# Minibinder variants against a group II intron maturase domain

The target was the group II intron maturase-specific domain-containing protein from Pseudomonadota.

Target sequence: MNVGSKGMAYPHINPCDKAVKKVKTRISEITARNQTWRPLDEVVRDMNRTLRGWSEYFHFRNSSAVFLKVKRFAEERLRIHLRKRYKVTNWKSAMIQFPRCVLYEKHGLYKLSTIAGWKMAHAST

Starting minibinder: MDLIKNPKKFGKWFFKQHIGRPPSKAEAKVWYDFTLDMMEDMEDEDLEDYQRDFEEDEAKEKNQ

Backbone model:
């Protein structure tokens, strides 16, 4: 009995995977092509709210690999958004114009902690 | 949609675009899994952009 259509409400259970999919979906919605009309600081603020909330939920349950996946996804989504917003023609040019440091330092993207933040939070509690 | 004929080679190209150098063997293995996971959740239009850029860079590298 591997299939439970009545068990759709029964979580088949990797709640970490569901939460990761949810944060990726929300980030994708915020950075979609149809969002380039929005002021960029509002787009980044919404991304940051989403990432910070997810990061705090996962402080006590995650591996550094999961945080790294979400961190890189958010970076890439913002870079895709900037490429579309500023009509940059290819990824080589996008990497030159929007390197990781620009995403964090100029645009204020929230920097997910992969290891140090987890260990510090864990040690304080 | 099938993005890439050679996903391992695409993953190394993708690493180089982000990091600025070729990956080590260990980095390539981790990055390949990471690249597949990332592409799973991307829109088709974004994947097509990656495919075009990857194929263009491949062609230029062979001609240089």
């Amino acid at each position: 009995m591997n299939v439970g259509s009545k068990g759709m409400a029964y979580p088949h259970i990797n709640p970490c995977d569901k939460a990761v999919k949810k944060v990726k979906t929300r980030i994708s919605e915020i950075t979609a092509r149809n969002q380039t009309w929005r002021p960029l600081d509002e787009v980044v603020r919404d991304m940051n709210r989403t990432l910070r909330g997810w990061s705090e939920y996962f402080h006590f349950r995650n591996s550094s690999a999961v945080f790294l996946k979400v961190k890189r996804f958010a970076e890439e989504r913002l870079r895709i958004h900037l490429r579309k917003r500023y009509k940059v023609t290819n990824w080589k040019s996008a990497m030159i114009q929007f390197p990781r440091c620009v995403l964090y330092e100029k645009h204020g993207l929230y920097k997910l902690s992969t290891i140090a933040g987890w260990k510090m939070a864990h040690a304080s509690t | 949609m099938d993005l890439i004929k050679n996903p391992k080679k695409f993953g190394k190209w993708f690493f180089k675009q982000h990091i600025g150098r070729p990956p080590s063997k260990a980095e390539a293995k981790v990055w390949y899994d990471f690249t597949l996971d990332m592409m799973e959740d991307m829109e088709d239009e974004d994947l097509e952009d990656y495919q075009r850029d990857f194929e263009e860079d491949e062609a230029k590298e062979k001609n240089q």

All structures and binding effects here were predicted by computation, not measured in a laboratory.

## Contacts across the binder's three helices

Ile19→Met changed a residue in the binder's first helix that only grazed target Arg100. With the starting design as the baseline, predicted affinity stayed about level. Methionine brushed target Arg100 and His122, probably too lightly to matter, and the start remained the current lead.

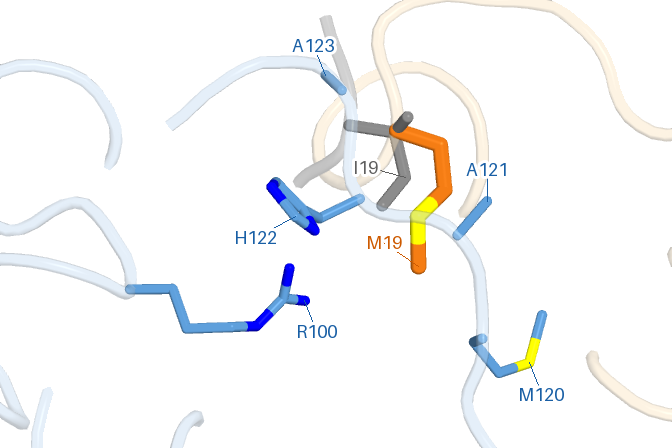
Ile19→Met near target Arg100 and His122, with the old side chain in gray, the new one in orange and target residues in blue. Each close-up shows one of several predicted models, with close polar atoms joined by dashes; the description keeps to bonds found in a majority of the models.

Met38→Lys replaced a second-helix side chain that rested against target Phe73 and Glu76. Modelled with the target, this variant appeared to be a far weaker binder. It had no reliable pose from which to read contacts, but burying a charge beside an aromatic ring may have cost more than pairing with the glutamate could repay.

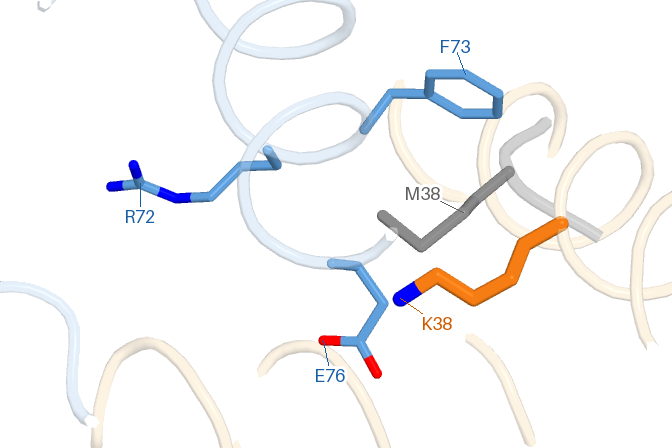
Met38→Lys beside target Arg72, Phe73 and Glu76.

Asp46→Trp, in the third helix, removed an acid that formed salt bridges with target Arg33 and Arg77. The model suggested that this hindered recognition of the target. The binder could not be placed with confidence, and either the lost charge pairing or the bulky ring could have been responsible.

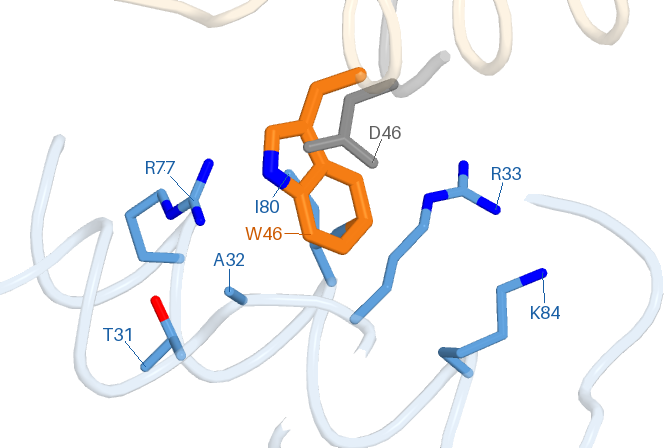
Asp46→Trp among target Arg33, Arg77, Ile80 and Lys84.

His18→Lys altered a first-helix residue that hydrogen-bonded to target Glu76 and lay against Met95. Scoring suggested essentially unchanged binding, so the mutation was not kept. Lysine made a salt bridge with Glu76 and touched target Trp91 and Met95, but it also approached the positive target residues Arg79 and Arg100, while binder Trp13 lost contact with Trp91. The gains and penalties plausibly cancelled.

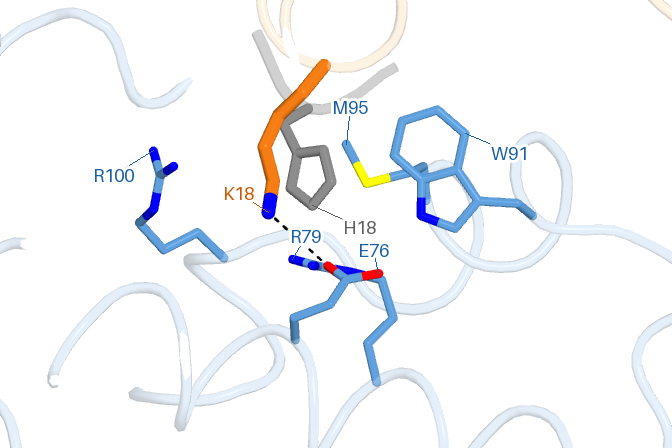
His18→Lys with target Glu76, Arg79, Trp91, Met95 and Arg100.

Asp53→Arg reversed the charge of a third-helix residue that paired with target Arg83, touched Asn90 and Trp91, and hydrogen-bonded to the Trp91 backbone. The variant was predicted to perform far worse than the current lead. No dependable complex emerged, though a long, positive side chain next to Arg83 would be expected to bring both repulsion and crowding.

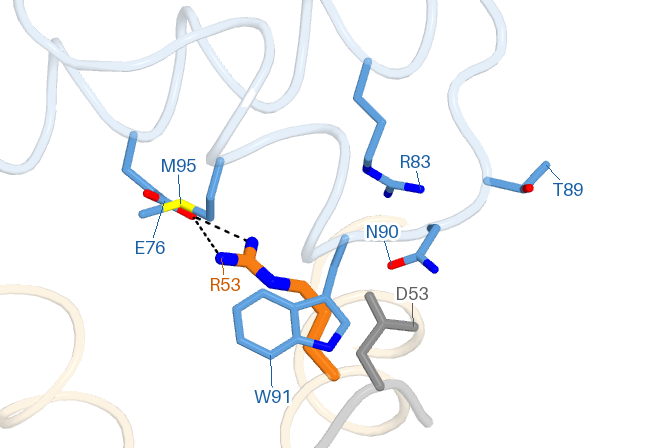
Asp53→Arg near target Arg83, Asn90 and Trp91.

## The binder's loop and its flanking helices

Phe34→Tyr + Met42→Arg + Asp46→Ser changed the ring lying against target Arg72, the loop residue touching target Ile80, and the acid paired with target Arg33 and Arg77. This variant showed far poorer predicted binding. Its placement was uncertain, and no single mutation could be blamed. Putting a charge against isoleucine while removing an acid from a basic neighborhood was one plausible cause.

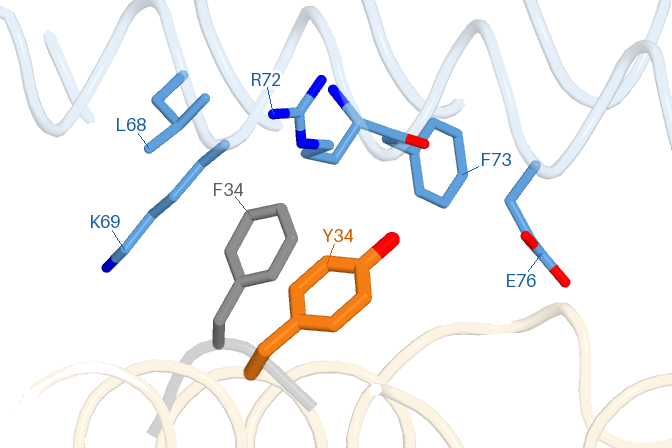
Phe34→Tyr, with the variant laid onto the earlier design's pose, near target Lys69, Arg72 and Phe73.

Asp41→Tyr + Met42→Phe + Asp53→Thr involved the same loop. Binder Asp41 had formed salt bridges with target Lys21 and Lys24 and touched Phe73, Met42 had met target Ile80, and Asp53 had engaged target Arg83, Asn90 and Trp91. Relative to the current lead, the combination raised predicted affinity greatly, and all three mutations were carried forward.

Tyr41 lay against target Lys24, Thr25 and Phe73, Phe42 reached target Phe73, Glu76, Arg77 and Ile80, and Thr53 touched target Trp91 and Lys92. Binder Asp49 now hydrogen-bonded to the Trp91 backbone, while binder Met38 lost its contacts with Phe73 and Glu76. Broader aromatic packing probably outweighed the lost salt bridges, although the mutations were not tested separately.

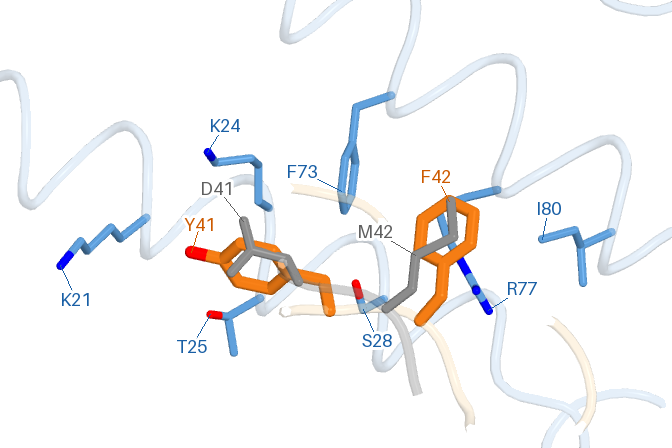
Asp41→Tyr + Met42→Phe with target Lys21, Lys24, Thr25, Phe73, Arg77 and Ile80.

## Around target Trp91 and the nearby basic residues

Phe14→Leu shrank a first-helix residue that, in the new lead, touched target Glu76 and Trp91. In the modelled complex it seemed no different as a binder, and phenylalanine stayed. Leucine kept only the Trp91 contact, but new interactions elsewhere, including a salt bridge from binder Glu43 to target Lys84, may have compensated.

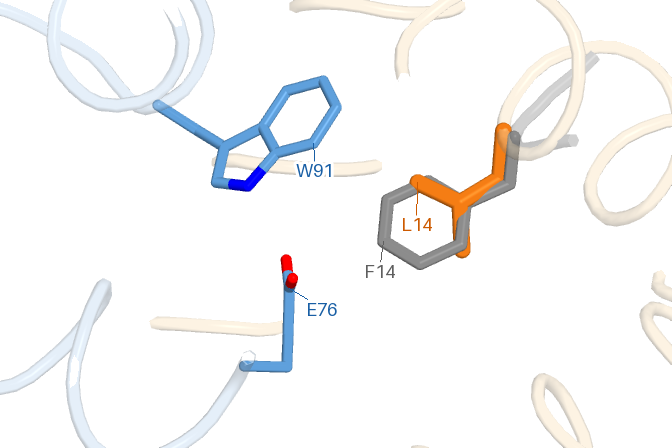
Phe14→Leu beside target Glu76 and Trp91.

Gln17→Asn shortened another side chain resting on target Trp91. The model indicated no real effect on recognition, and the lead was unchanged. Asparagine still reached the tryptophan, so the extra length of glutamine appeared dispensable.

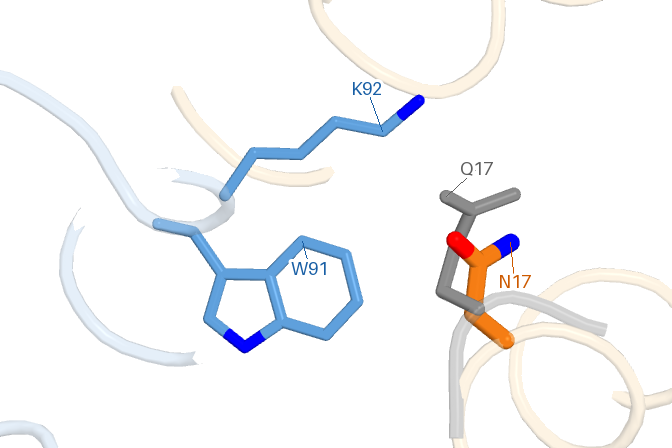
Gln17→Asn near target Trp91 and Lys92.

Asp46→Lys reversed a charge that by now paired with target Lys84, on a side chain that also touched Ile80. Scoring pointed to far poorer binding. No trustworthy pose was found, but repulsion from the surrounding basic residues was a likely cause. Together with the earlier tryptophan variant, this suggested that losing the acid was costly and reversing its charge more so.

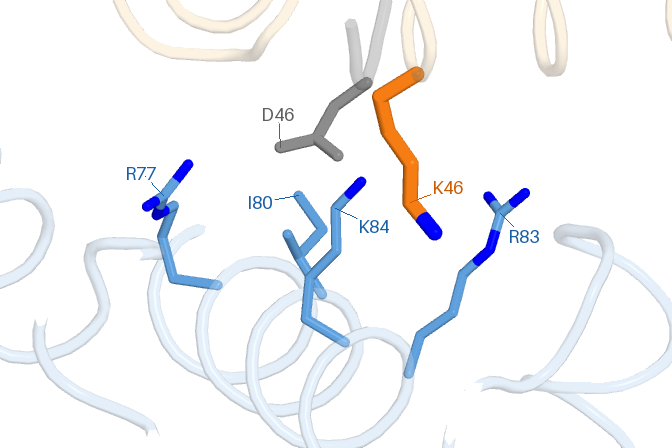
Asp46→Lys among target Arg77, Ile80, Arg83 and Lys84.

Asp57→Glu lengthened a third-helix acid that formed a salt bridge with target Lys92. In the prediction it performed on par with the current lead and was not adopted. Glutamate only skimmed Lys92, which lost its contact with binder Thr53 but gained a hydrogen bond from binder Gln17. The original salt bridge seemed easy to do without.

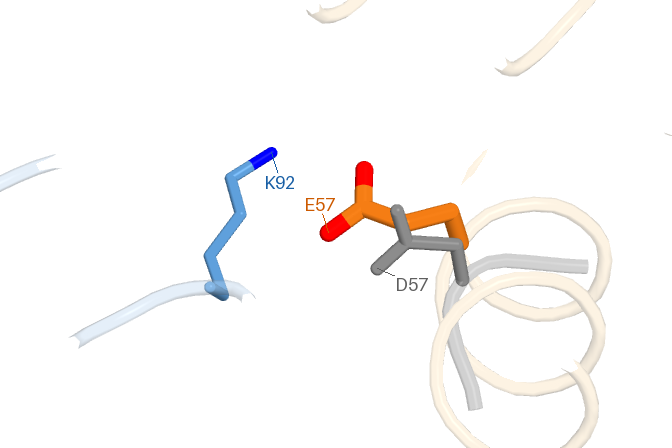
Asp57→Glu next to target Lys92.

## The binder's second and third helices

Phe34→Leu exchanged the ring lying against target Arg72 and Phe73 for a smaller, branched side chain. The variant showed better predicted binding and became the current lead. Leucine kept both contacts and added target Lys69, while binder Val30 reached target Ala65 and Leu68, and binder Asp37 settled against Lys69. A compact hydrophobic residue may have let the second helix sit more snugly.

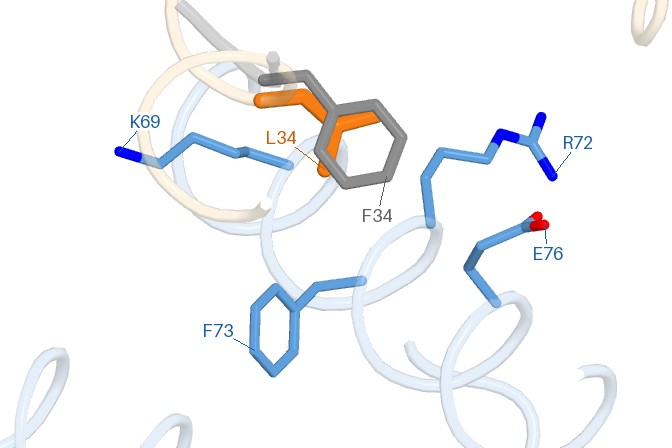
Phe34→Leu with target Lys69, Arg72, Phe73 and Glu76.

Asp57→Pro removed the acid paired with target Lys92. Predicted affinity remained at about the level of the current lead, which kept its aspartate. Proline made no consistent contact with the target, again suggesting that this salt bridge mattered little. Its tendency to break helices was perhaps tolerated so near the end of the chain.

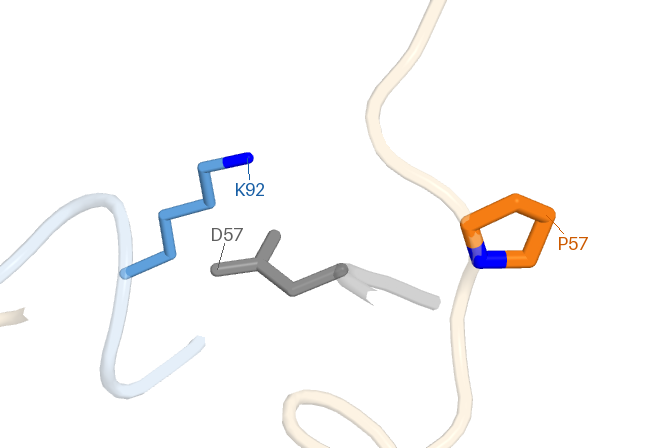
Asp57→Pro near target Lys92.

Phe14→Leu + Phe42→Met + Thr53→Asp combined an earlier mutation with two returns to starting residues. Phe14 had touched target Glu76 and Trp91, Phe42 had spanned target Phe73, Glu76, Arg77 and Ile80, and Thr53 had met target Trp91 and Lys92. Modelled in complex, the variant looked like a much weaker binder.

Met42 retained only Arg77 and Ile80, Leu14 lost Glu76, and Asp53 added a hydrogen bond to Trp91. Because Leu14 alone had been neutral in an earlier lead, suspicion fell on positions 42 and 53. Thinner packing at 42 was a reasonable explanation, but that mutation was not isolated.

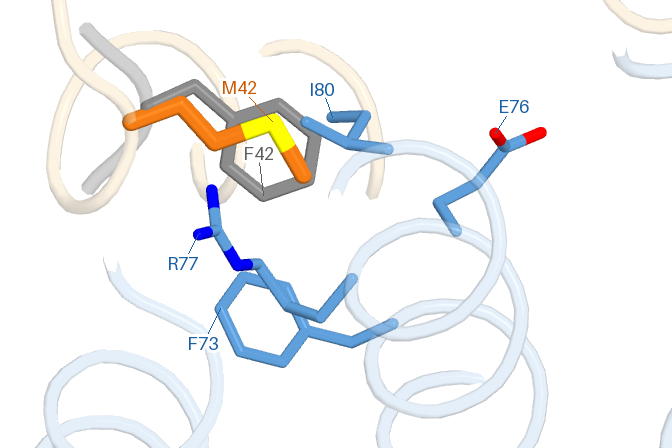
Phe42→Met with target Phe73, Glu76, Arg77 and Ile80.

Leu34→Asp put an acid where leucine had nestled against target Lys69, Arg72 and Phe73. According to the model, this hindered recognition. Aspartate gained a salt bridge with Lys69 but gave up Arg72 and Phe73, and binder Val30 lost target Ala65 and Leu68. Although binder Met38 regained contacts nearby, nonpolar packing at position 34 seemed worth more than the new charge pair.

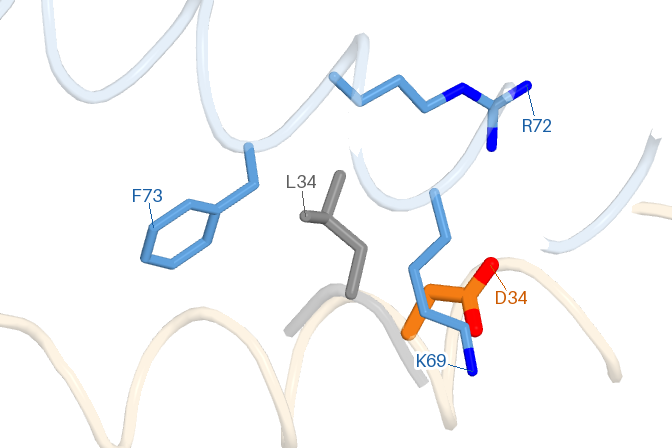
Leu34→Asp beside target Lys69, Arg72 and Phe73.

Trp31→Tyr changed a second-helix aromatic residue that leaned on target Arg72. The variant was predicted to perform better than the current lead and replaced it. Tyrosine preserved the packing and added a hydrogen bond to Arg72, while binder His18 gained packing against target Glu76. The benefit probably came from offering the arginine both a flat ring and a hydrogen-bond acceptor.

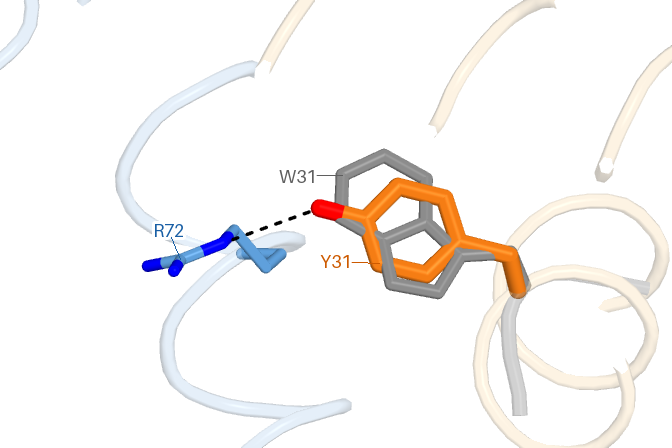
Trp31→Tyr next to target Arg72.

Phe14→Lys + Leu34→Tyr + Thr53→Ser altered all three helices. Phe14 had contacted target Glu76 and Trp91, Leu34 had covered target Lys69, Arg72 and Phe73, and Thr53 had touched target Trp91 and Lys92. The variant showed much poorer computed binding. The binder adopted a different pose, with Tyr34 against target Trp91 and neither Lys14 nor Ser53 in lasting contact. Disturbing several packing sites at once may have undermined the original arrangement, but their individual effects could not be separated.

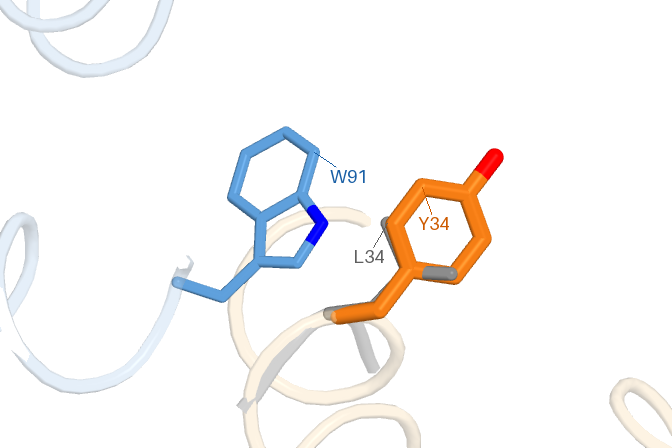
Leu34→Tyr near target Trp91, with the old binder laid onto the new pose.

## The whole interface

The best design overall carried Trp31→Tyr + Phe34→Leu + Asp41→Tyr + Met42→Phe + Asp53→Thr. It was predicted to bind far better than the start, with a confidently modelled interface.

Final sequence: MDLIKNPKKFGKWFFKQHIGRPPSKAEAKVYYDLTLDMMEYFEDEDLEDYQRTFEEDEAKEKNQ

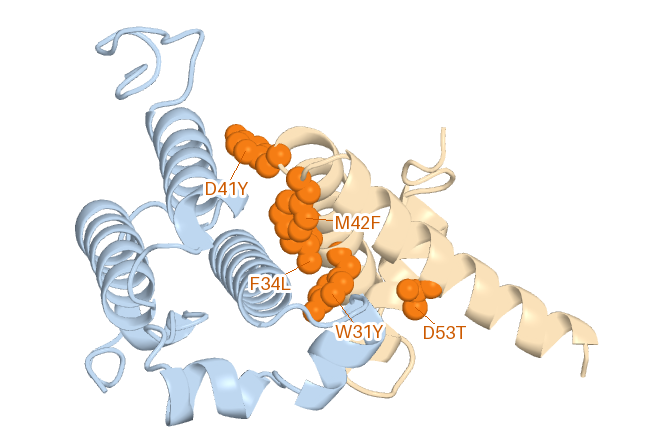
The final complex, with the target in pale blue, the binder in pale orange and side chains that differ from the start as orange spheres.

The predictions favored hydrophobic and aromatic packing around target Phe73 and along its helix. On the binder, that meant a ring able to hydrogen-bond with target Arg72 at position 31 and a compact nonpolar side chain at 34, each supported by a single mutation. Aromatic residues at 41 and 42 and threonine at 53 were favored as a set.

Around that core, the models favored an acid at binder position 46, which ended up paired with target Arg83 and Lys84. Binder Asp37, Glu43, Glu45 and Asp49 also met basic target residues, though none was mutated. Binder Trp13, Phe14, Gln17 and Tyr50 gathered around target Trp91, and binder His18 and Tyr50 hydrogen-bonded to target Glu76. Positions 14, 17, 18, 19 and 57 tolerated the single mutations tried without a clear gain.

The predictions argued against positive charges at binder positions 38, 46 and 53, tryptophan at 46, and reverting 42 and 53 together. They also disfavored an acid at 34: even on this largely basic surface, a new salt bridge did not appear to make up for lost packing in the core.